The target was protein GrpE from Eubacteriales.

Target sequence: MAKKIKYEKINPKPPLREDAAVEEAQEALENPEETAASETTSEPSPLEEALKQAAEYKDMALRQRAEFENYRKNNQNLSKEVRERTIVDVLESILPVLDSFDRAEQAITDENTLTGLSIIKEQFKLVLAKYNVTEIDAAGKDFDPNFHNCIMQVEKEDMTGKVVYEIQKGYMLGDKVLRHSVVAVGK

Starting binder sequence: DDDDDERRLFEDFIQIFIKLLKLSKMLNKEEKGNGKRNGVDEEEEMRIIKNDLLRALLRIFRKLFSH

The two are predicted to dock like this:
């Protein structure tokens, strides 16, 4: 009876396949072509180059239609089951982006960066409002399990039973909760 | 009509992504000019935002072509 020692790789390691795809997209955006000169007279603007690259990504995404038609045919049963939730699923997939903005605003101290981020976040919120998505106003309010999910309690004078701070913002879709606020409640 | 809503949503978020890329390039240009890197967390947070938005855009794009 002969058994060889088997050892498994402990870590198949770096989990970057989606990050690799994003990195390729960013590389393409950062290798600008000199094509935005039609408006300027002397100097191409880095801003105009970024706009062109993003438009090219939009065009590339739309050109994949034929490939997605084949994908759709292979997944038509799943497609029919998800069809009526499509906009809700899209809105729910956007919420992590908003969380990343919120986290960045807490971590970053540079005033220029914070100002730029705030402007972009407000435009993000304006787009969401067009689709009836609004923030739940939780800070300082009485805790309400219909809108809030309490994951911790903190000692805070005069805040017993109230939301002390939001850990993660909640969102409404119209008059319904798209995602509950995650909060710390006073005890 | 459902395709119109999803297409408009995609186009709106593409415009936001473009603005985010412009901010990111502007910040990298200033960083290189100063040679300073007090923004390691800053660069990481910007990368996370860009990655999350790009991932969302790819999911929206996939749904646009699932009809």
């Amino acid at each position: 009876m002969a058994k060889k020692i088997k050892y498994e790789k402990i870590n198949p390691k770096p989990p970057l396949r989606e990050d690799a795809a994003v990195e390729e997209a960013q590389e393409a955006l950062e290798n600008p072509e000199e094509t935005a000169a039609s408006e300027t007279t002397s100097e191409p603007s880095p801003l105009e180059e970024a706009l062109k690259q993003a438009a090219e990504y939009k065009d590339m995404a739309l050109r994949q239609r034929a490939e997605f038609e084949n994908y759709r045919k292979n997944n038509q049963n799943l497609s029919k089951e998800v069809r009526e939730r499509t906009i809700v699923d899209v809105l729910e997939s956007i919420l992590p982006v908003l969380d990343s903005f919120d986290r960045a605003e807490q971590a970053i101290t540079d005033e220029n960066t914070l100002t730029g981020l705030s402007i972009i976040k407000e435009q993000f919120k304006l787009v969401l409002a067009k689709y009836n998505v609004t923030e739940i106003d939780a800070a300082g309010k009485d805790f309400d399990p219909n809108f809030h999910n309490c994951i911790m309690q903190v000692e805070k004078e005069d805040m017993t039973g109230k939301v002390v701070y939001e850990i993660q913002k909640g969102y409404m879709l119209g008059d319904k909760v798209l995602r509950h606020s995650v909060v710390a409640v006073g005890k | 009509d459902d395709d119109d809503d999803e297409r408009r949503l995609f186009e709106d978020f593409i415009q936001i992504f473009i603005k985010l890329l412009k901010l990111s390039k502007m910040l990298n240009k200033e960083e290189k000019g100063n040679g300073k890197r007090n923004g390691v967390d800053e660069e990481e947070e910007m990368r996370i935002i860009k990655n999350d938005l790009l991932r969302a855009l790819l999911r929206i794009f996939r749904k646009l072509f699932s009809h």

All structures and binding outcomes here came from computation, not from experimental measurement.

## Round 1

Mutating the binder's leucine 23 to serine and glutamate 42 to methionine was predicted to be highly damaging. Leu23 had covered the target's Gly116, Leu117 and Ile120, whereas the small, polar serine only grazed Ile120. The binder shifted, and residue 42 traded the target's Ile108 for Thr113. Lost hydrophobic packing at position 23 was the likelier cause, and the starting design remained the parent sequence.

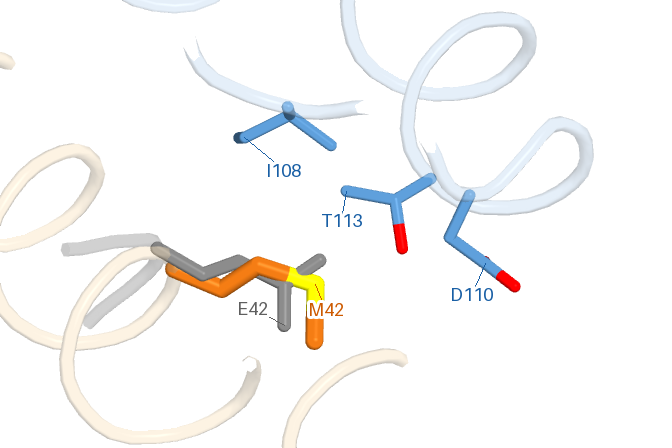
Glutamate 42 to methionine near the target's Ile108, Asp110 and Thr113, with the old side chain gray, the new one orange and target residues blue. Only one of the repeated predictions is pictured each time, with dashes for its possible hydrogen bonds; some don't hold up in repeat predictions, and the text doesn't count them.

## Round 2

Leucine 9 to phenylalanine, with phenylalanines 61 and 65 to alanine, ranked worse. Phe9 kept the target's Val90 and Tyr131 and also reached Leu91, Ile94 and Leu128. However, the alanines gave up packing around the target's Ala61, Gln64 and Phe68, and the pose moved. Those losses may have outweighed the gain.

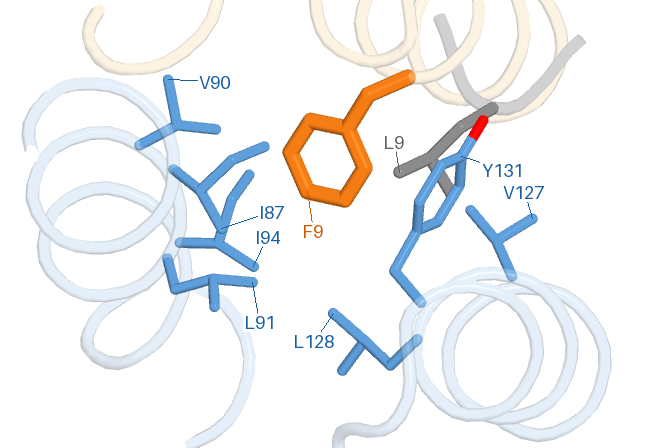
Leucine 9 to phenylalanine among the target's Val90, Leu91, Ile94, Leu128 and Tyr131.

## Round 3

Phenylalanine 13 to asparagine, serine 66 to proline and histidine 67 to alanine were together far inferior by the score. No reliable complex emerged. Residues 66 and 67 had made no lasting target contact, but Phe13 had rested against the target's Ile94, Phe124 and Val127, a greasy patch that an amide would probably suit poorly.

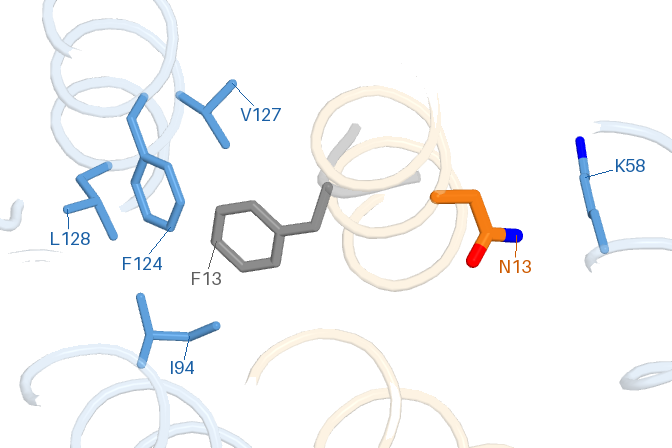
Phenylalanine 13 to asparagine, overlaid on the parent pose by the target's Ile94, Phe124 and Val127.

## Round 4

Phenylalanine 10 to methionine, glutamate 11 to aspartate and leucine 23 to tyrosine ranked much worse. Met10 found the target's Phe68, and Asp11 paired with its Arg65, though close to the like-charged Glu69. Tyr23 hydrogen-bonded to the target backbone at Asn112 and Thr113 but left Leu117. In the shifted pose, the binder's Leu20 and Leu27 lost their packing, suggesting that the ring was too bulky.

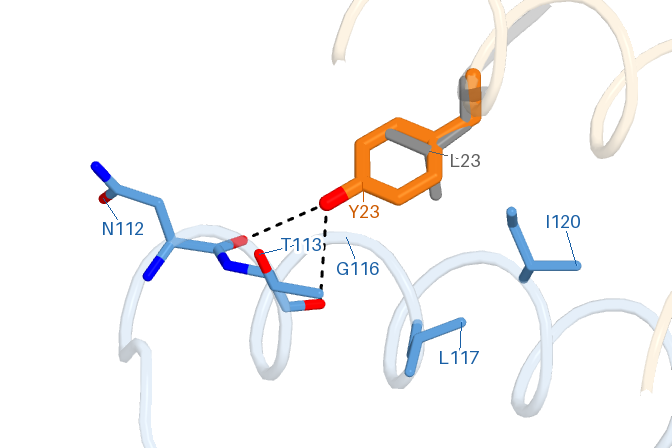
Leucine 23 to tyrosine beside the target's Asn112, Thr113, Gly116, Leu117 and Ile120.

## Round 5

Leucine 9 to lysine, aspartate 52 to isoleucine and phenylalanine 65 to methionine were predicted to be strongly deleterious. The binder could not be placed with confidence. Lysine brought charge to a position that had packed on the target's Val90 and Tyr131, while isoleucine could not reproduce the hydrogen bond from Asp52 to the target's Ser100. Either might have been costly.

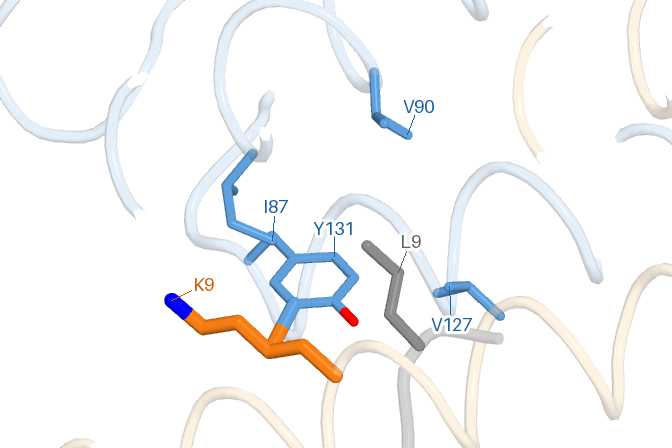
Leucine 9 to lysine near the target's Ile87, Val90, Val127 and Tyr131.

## Round 6

The combination of lysine 25 to tyrosine, leucine 54 to lysine and phenylalanine 61 to threonine was inferior by the score. Tyr25 picked up the target's Pro46 and Leu47, and Lys54 its Tyr57, while Thr61 lost contact. The binder moved, and its Asp52 came off the target's Val97. Peripheral gains apparently did not repay the losses.

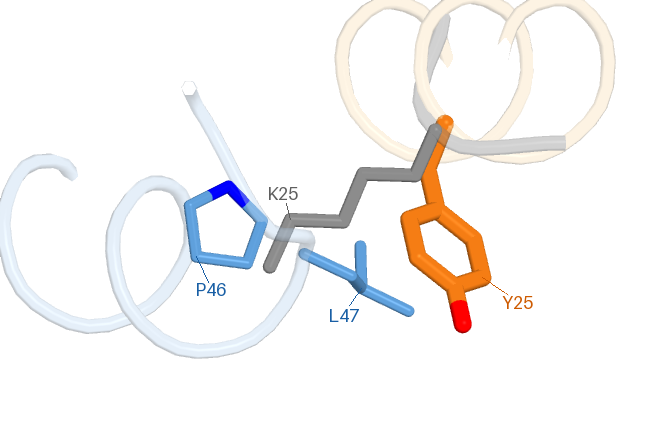
Lysine 25 to tyrosine against the target's Pro46 and Leu47.

## Round 7

Glutamate 6 to valine, lysine 19 to leucine and isoleucine 49 to tyrosine ranked far worse. The resulting pose was too uncertain to interpret. Leucine could not replace the hydrogen bond between Lys19 and the target's Gln123, and tyrosine may have crowded the target's Ser100 and Phe101, where Ile49 had sat.

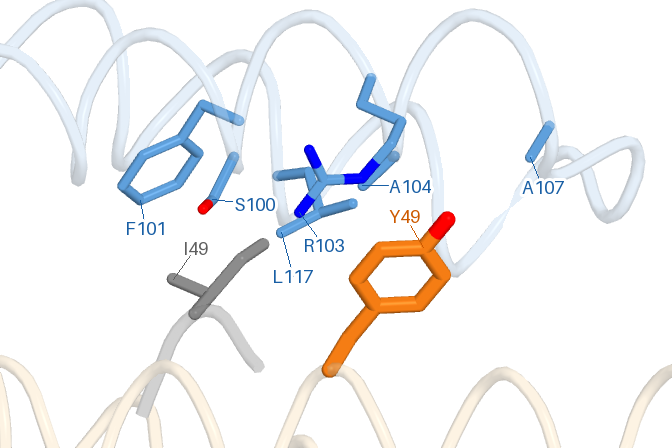
Isoleucine 49 to tyrosine, overlaid on the parent pose near the target's Ser100, Phe101 and Ala104.

## Round 8

Changing glutamate 45 to lysine and histidine 67 to alanine was predicted to be severely damaging. No dependable pose was found. His67 had lain outside the interface, so suspicion fell on the charge reversal: Glu45 had formed a salt bridge with the target's Arg103, which would be expected to repel lysine.

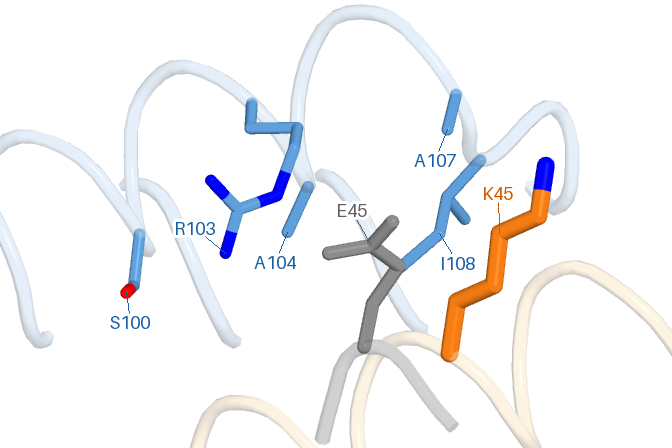
Glutamate 45 to lysine, overlaid on the parent pose beside the target's Arg103, Ala104 and Ala107.

## Round 9

Aspartate 5 to leucine and glutamate 42 to alanine were predicted to be beneficial. Asp5 had only brushed the target's Tyr131, whereas Leu5 packed against both Tyr131 and Ile87. Ala42 stayed on the target's Ile108 while removing a negative charge near its Asp110. Added hydrophobic contact and reduced repulsion could each have helped, and this variant became the parent sequence.

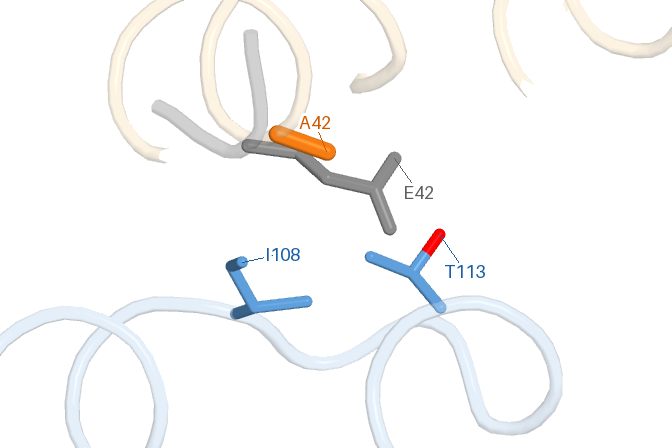
Glutamate 42 to alanine by the target's Ile108 and Thr113.

## Round 10

Glutamate 6 to leucine, leucine 9 to phenylalanine and glycine 39 to phenylalanine ranked better. Residue 6 moved from the target's Ile87 to Val90. Phe9 added the target's Ile94 to existing contacts with Val90, Leu91 and Tyr131, while Phe39 scarcely reached its Asp110. The shifted pose also paired the binder's Asp2 with the target's Arg83.

Fuller hydrophobic coverage was a plausible explanation, although Phe9 had also appeared in the lower-ranked variant of round 2 and could not be credited alone. All three mutations entered the parent sequence.

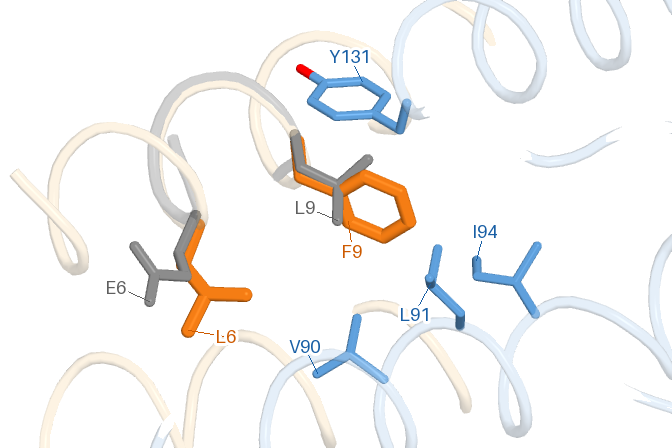
Leucine 9 to phenylalanine and glutamate 6 to leucine near the target's Val90, Leu91, Ile94 and Tyr131.

## Round 11

Glutamate 44 to lysine, lysine 50 to isoleucine and arginine 59 to valine were predicted to be neutral. Positions 44 and 50 had no persistent target contact before or after, and Val59 lay on the target's Ser93 as arginine had. Gains and losses elsewhere seemed to cancel, and the parent sequence was retained.

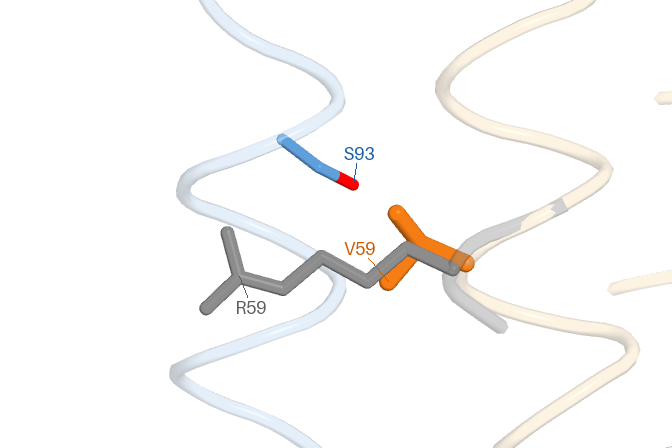
Arginine 59 to valine next to the target's Ser93.

## Round 12

Mutating phenylalanine 10 to tryptophan, leucine 20 to phenylalanine and leucine 53 to arginine was predicted to be highly deleterious. The complex could not be modelled reliably. Leu20 had fitted against the target's Phe101 and Ile120, and Leu53 against its Val97. Extra bulk at the former or buried charge at the latter could have disrupted this hydrophobic core.

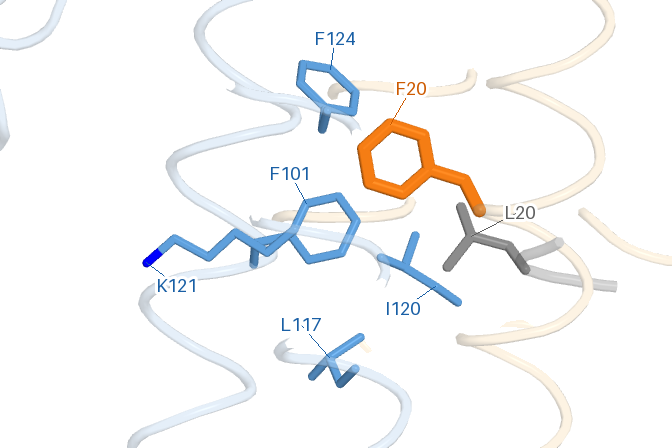
Leucine 20 to phenylalanine, overlaid on the parent pose among the target's Phe101, Leu117, Ile120 and Phe124.

## Round 13

Leucine 6 to phenylalanine, phenylalanine 9 to tyrosine and leucine 20 to valine ranked much worse. Phe6 added the target's Thr86, but Tyr9 lost Val90, Ile94 and the backbone hydrogen bond to Tyr131 on the target. Val20 fell short of the target's Phe101, and the shifted pose broke the salt bridge from the binder's Glu45. A hydroxyl in a nonpolar pocket and a shortened core residue were both plausible culprits.

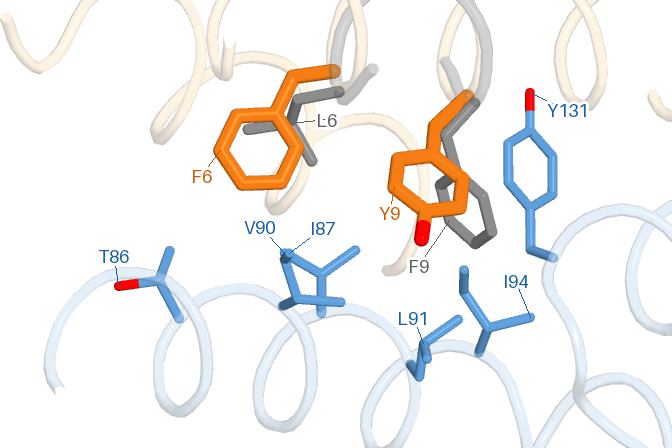
Phenylalanine 9 to tyrosine and leucine 6 to phenylalanine by the target's Thr86, Val90, Leu91, Ile94 and Tyr131.

## Round 14

Mutating phenylalanines 61 and 65 to alanine was predicted to be tolerated, leaving the ranking about level. Unlike in round 2, neither ring had been steadily engaging the target, so there was probably little to lose. Ala61 skimmed the target's Met60, and Ala65 met its Gln64. The mutations were not carried forward.

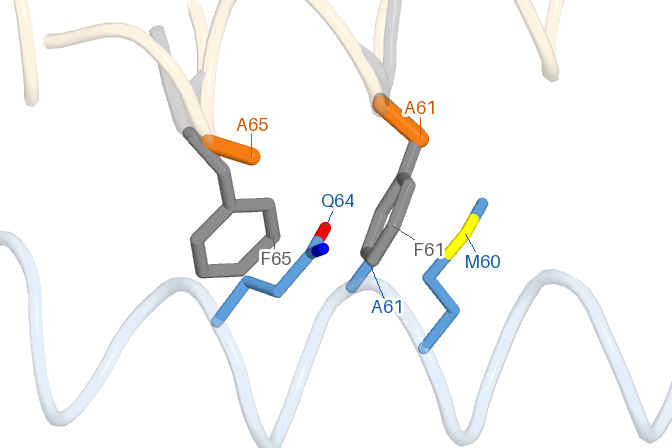
Phenylalanines 61 and 65 to alanine near the target's Met60, Ala61 and Gln64.

## Round 15

Phenylalanine 9 to asparagine, isoleucine 16 to valine and lysine 19 to glutamine were far inferior by the score. Asn9 still touched the target's Tyr131 but abandoned Val90, Leu91 and Ile94. Residues 16 and 19 both stopped packing on the target's Gln123, although Gln19 preserved the hydrogen bond. The binder shifted, and the emptied hydrophobic pocket probably mattered most.

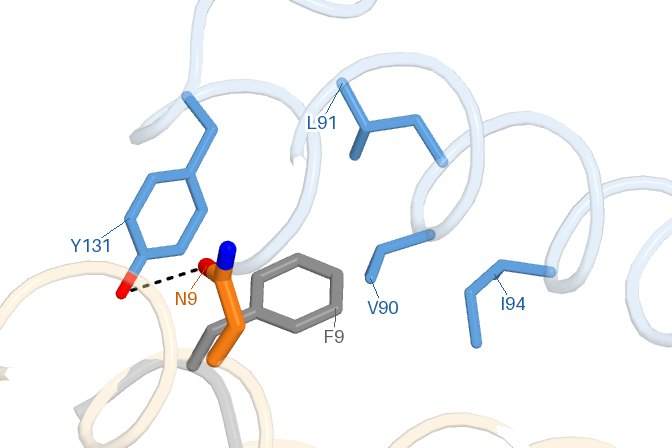
Phenylalanine 9 to asparagine at the target's Val90, Leu91, Ile94 and Tyr131.

## Round 16

Glutamate 45 to phenylalanine with isoleucine 49 to valine was predicted to be very damaging. Phe45 lay against the target's Arg103 but could not form a salt bridge, and it lost the target's Ile108. The shorter Val49 no longer reached the target's Leu117. With no shift in pose, these local losses were the likely cause.

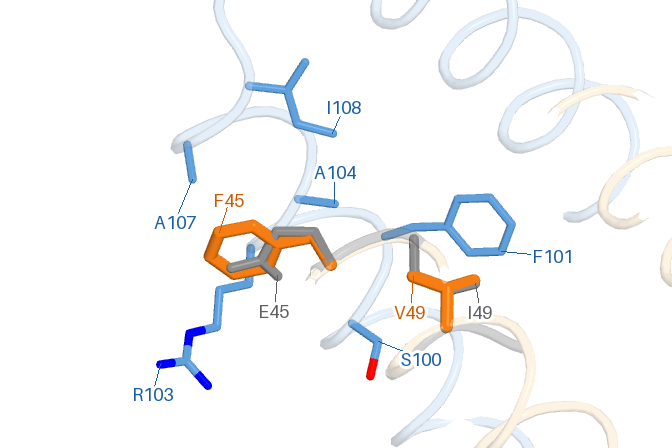
Glutamate 45 to phenylalanine and isoleucine 49 to valine along the target's Ser100, Phe101, Arg103 and Ile108.

## Round 17

Isoleucine 16 to threonine, glutamate 45 to glutamine and phenylalanine 61 to alanine ranked far worse. Gln45 kept its packing on the target's Ala104, Ala107 and Ile108 but lost the salt bridge to Arg103, again suggesting that the charge mattered. The pose also moved, and Thr16 lost the target's Gln123 while placing a polar group by Phe124, so the blame could have been shared.

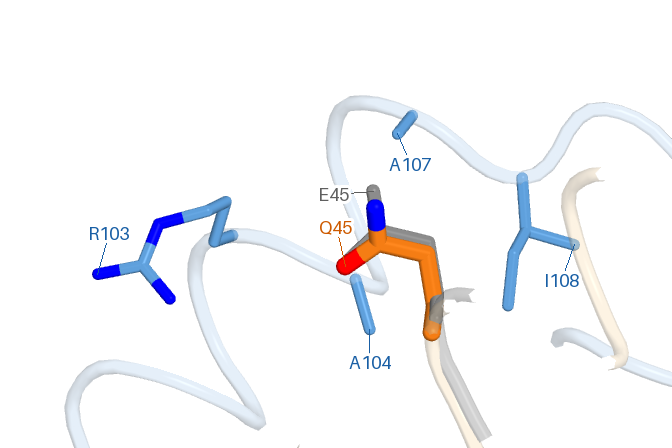
Glutamate 45 to glutamine beside the target's Arg103, Ala104, Ala107 and Ile108.

## Round 18

Leucine 23 to methionine and isoleucine 49 to methionine were predicted to be strongly deleterious. No trustworthy pose remained to explain why. Both original residues had packed on the target's Leu117, and their branched shapes may have fitted in a way that flexible methionines could not.

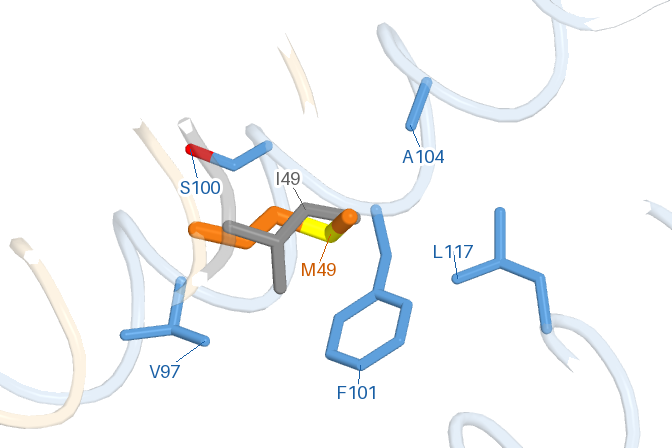
Isoleucine 49 to methionine near the target's Val97, Ser100, Phe101, Ala104 and Leu117.

## The resulting design

The best design came from round 10. It carried Leu5, Leu6, Phe9, Phe39 and Ala42, ranked better than the start and had a confidently predicted interface.

Final binder sequence: DDDDLLRRFFEDFIQIFIKLLKLSKMLNKEEKGNGKRNFVDAEEEMRIIKNDLLRALLRIFRKLFSH

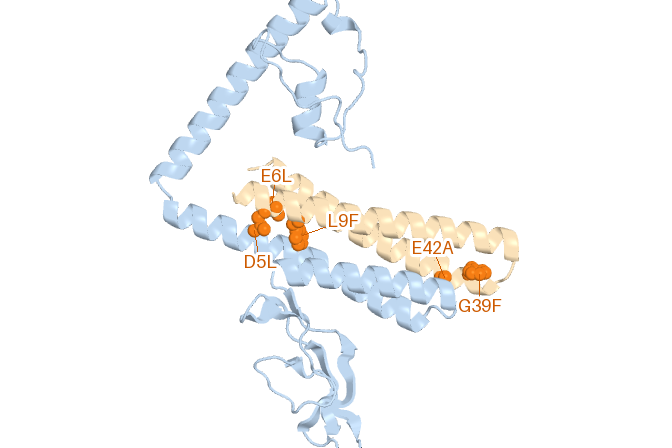
The final complex, with the target pale blue, the binder pale orange and side chains differing from the start as orange spheres.

Although mutations were never tested singly, the predictions favored a continuous hydrophobic face on the binder's two helices. Leucines at 5 and 6 and phenylalanines at 9 and 13 covered the target's Val90, Leu91, Ile94, Phe124 and Tyr131. The branched Ile16, Leu20, Leu23, Ile49 and Leu53 matched the target's surface around Val97, Phe101, Leu117, Ile120 and Phe124.

Around that core, the predictions favored Glu45 opposite the target's Arg103, hydrogen bonds from Lys19 and Asp52 to the target's Gln123 and Ser100, and a small, uncharged residue at 42. Binder positions 44, 50 and 59 appeared permissive, as did 61 and 65 in the final pose. The changes to avoid, by these predictions, were polar or charged groups in the core, resizing or reshaping residues 16, 20, 23 and 49, and removing the negative charge at 45.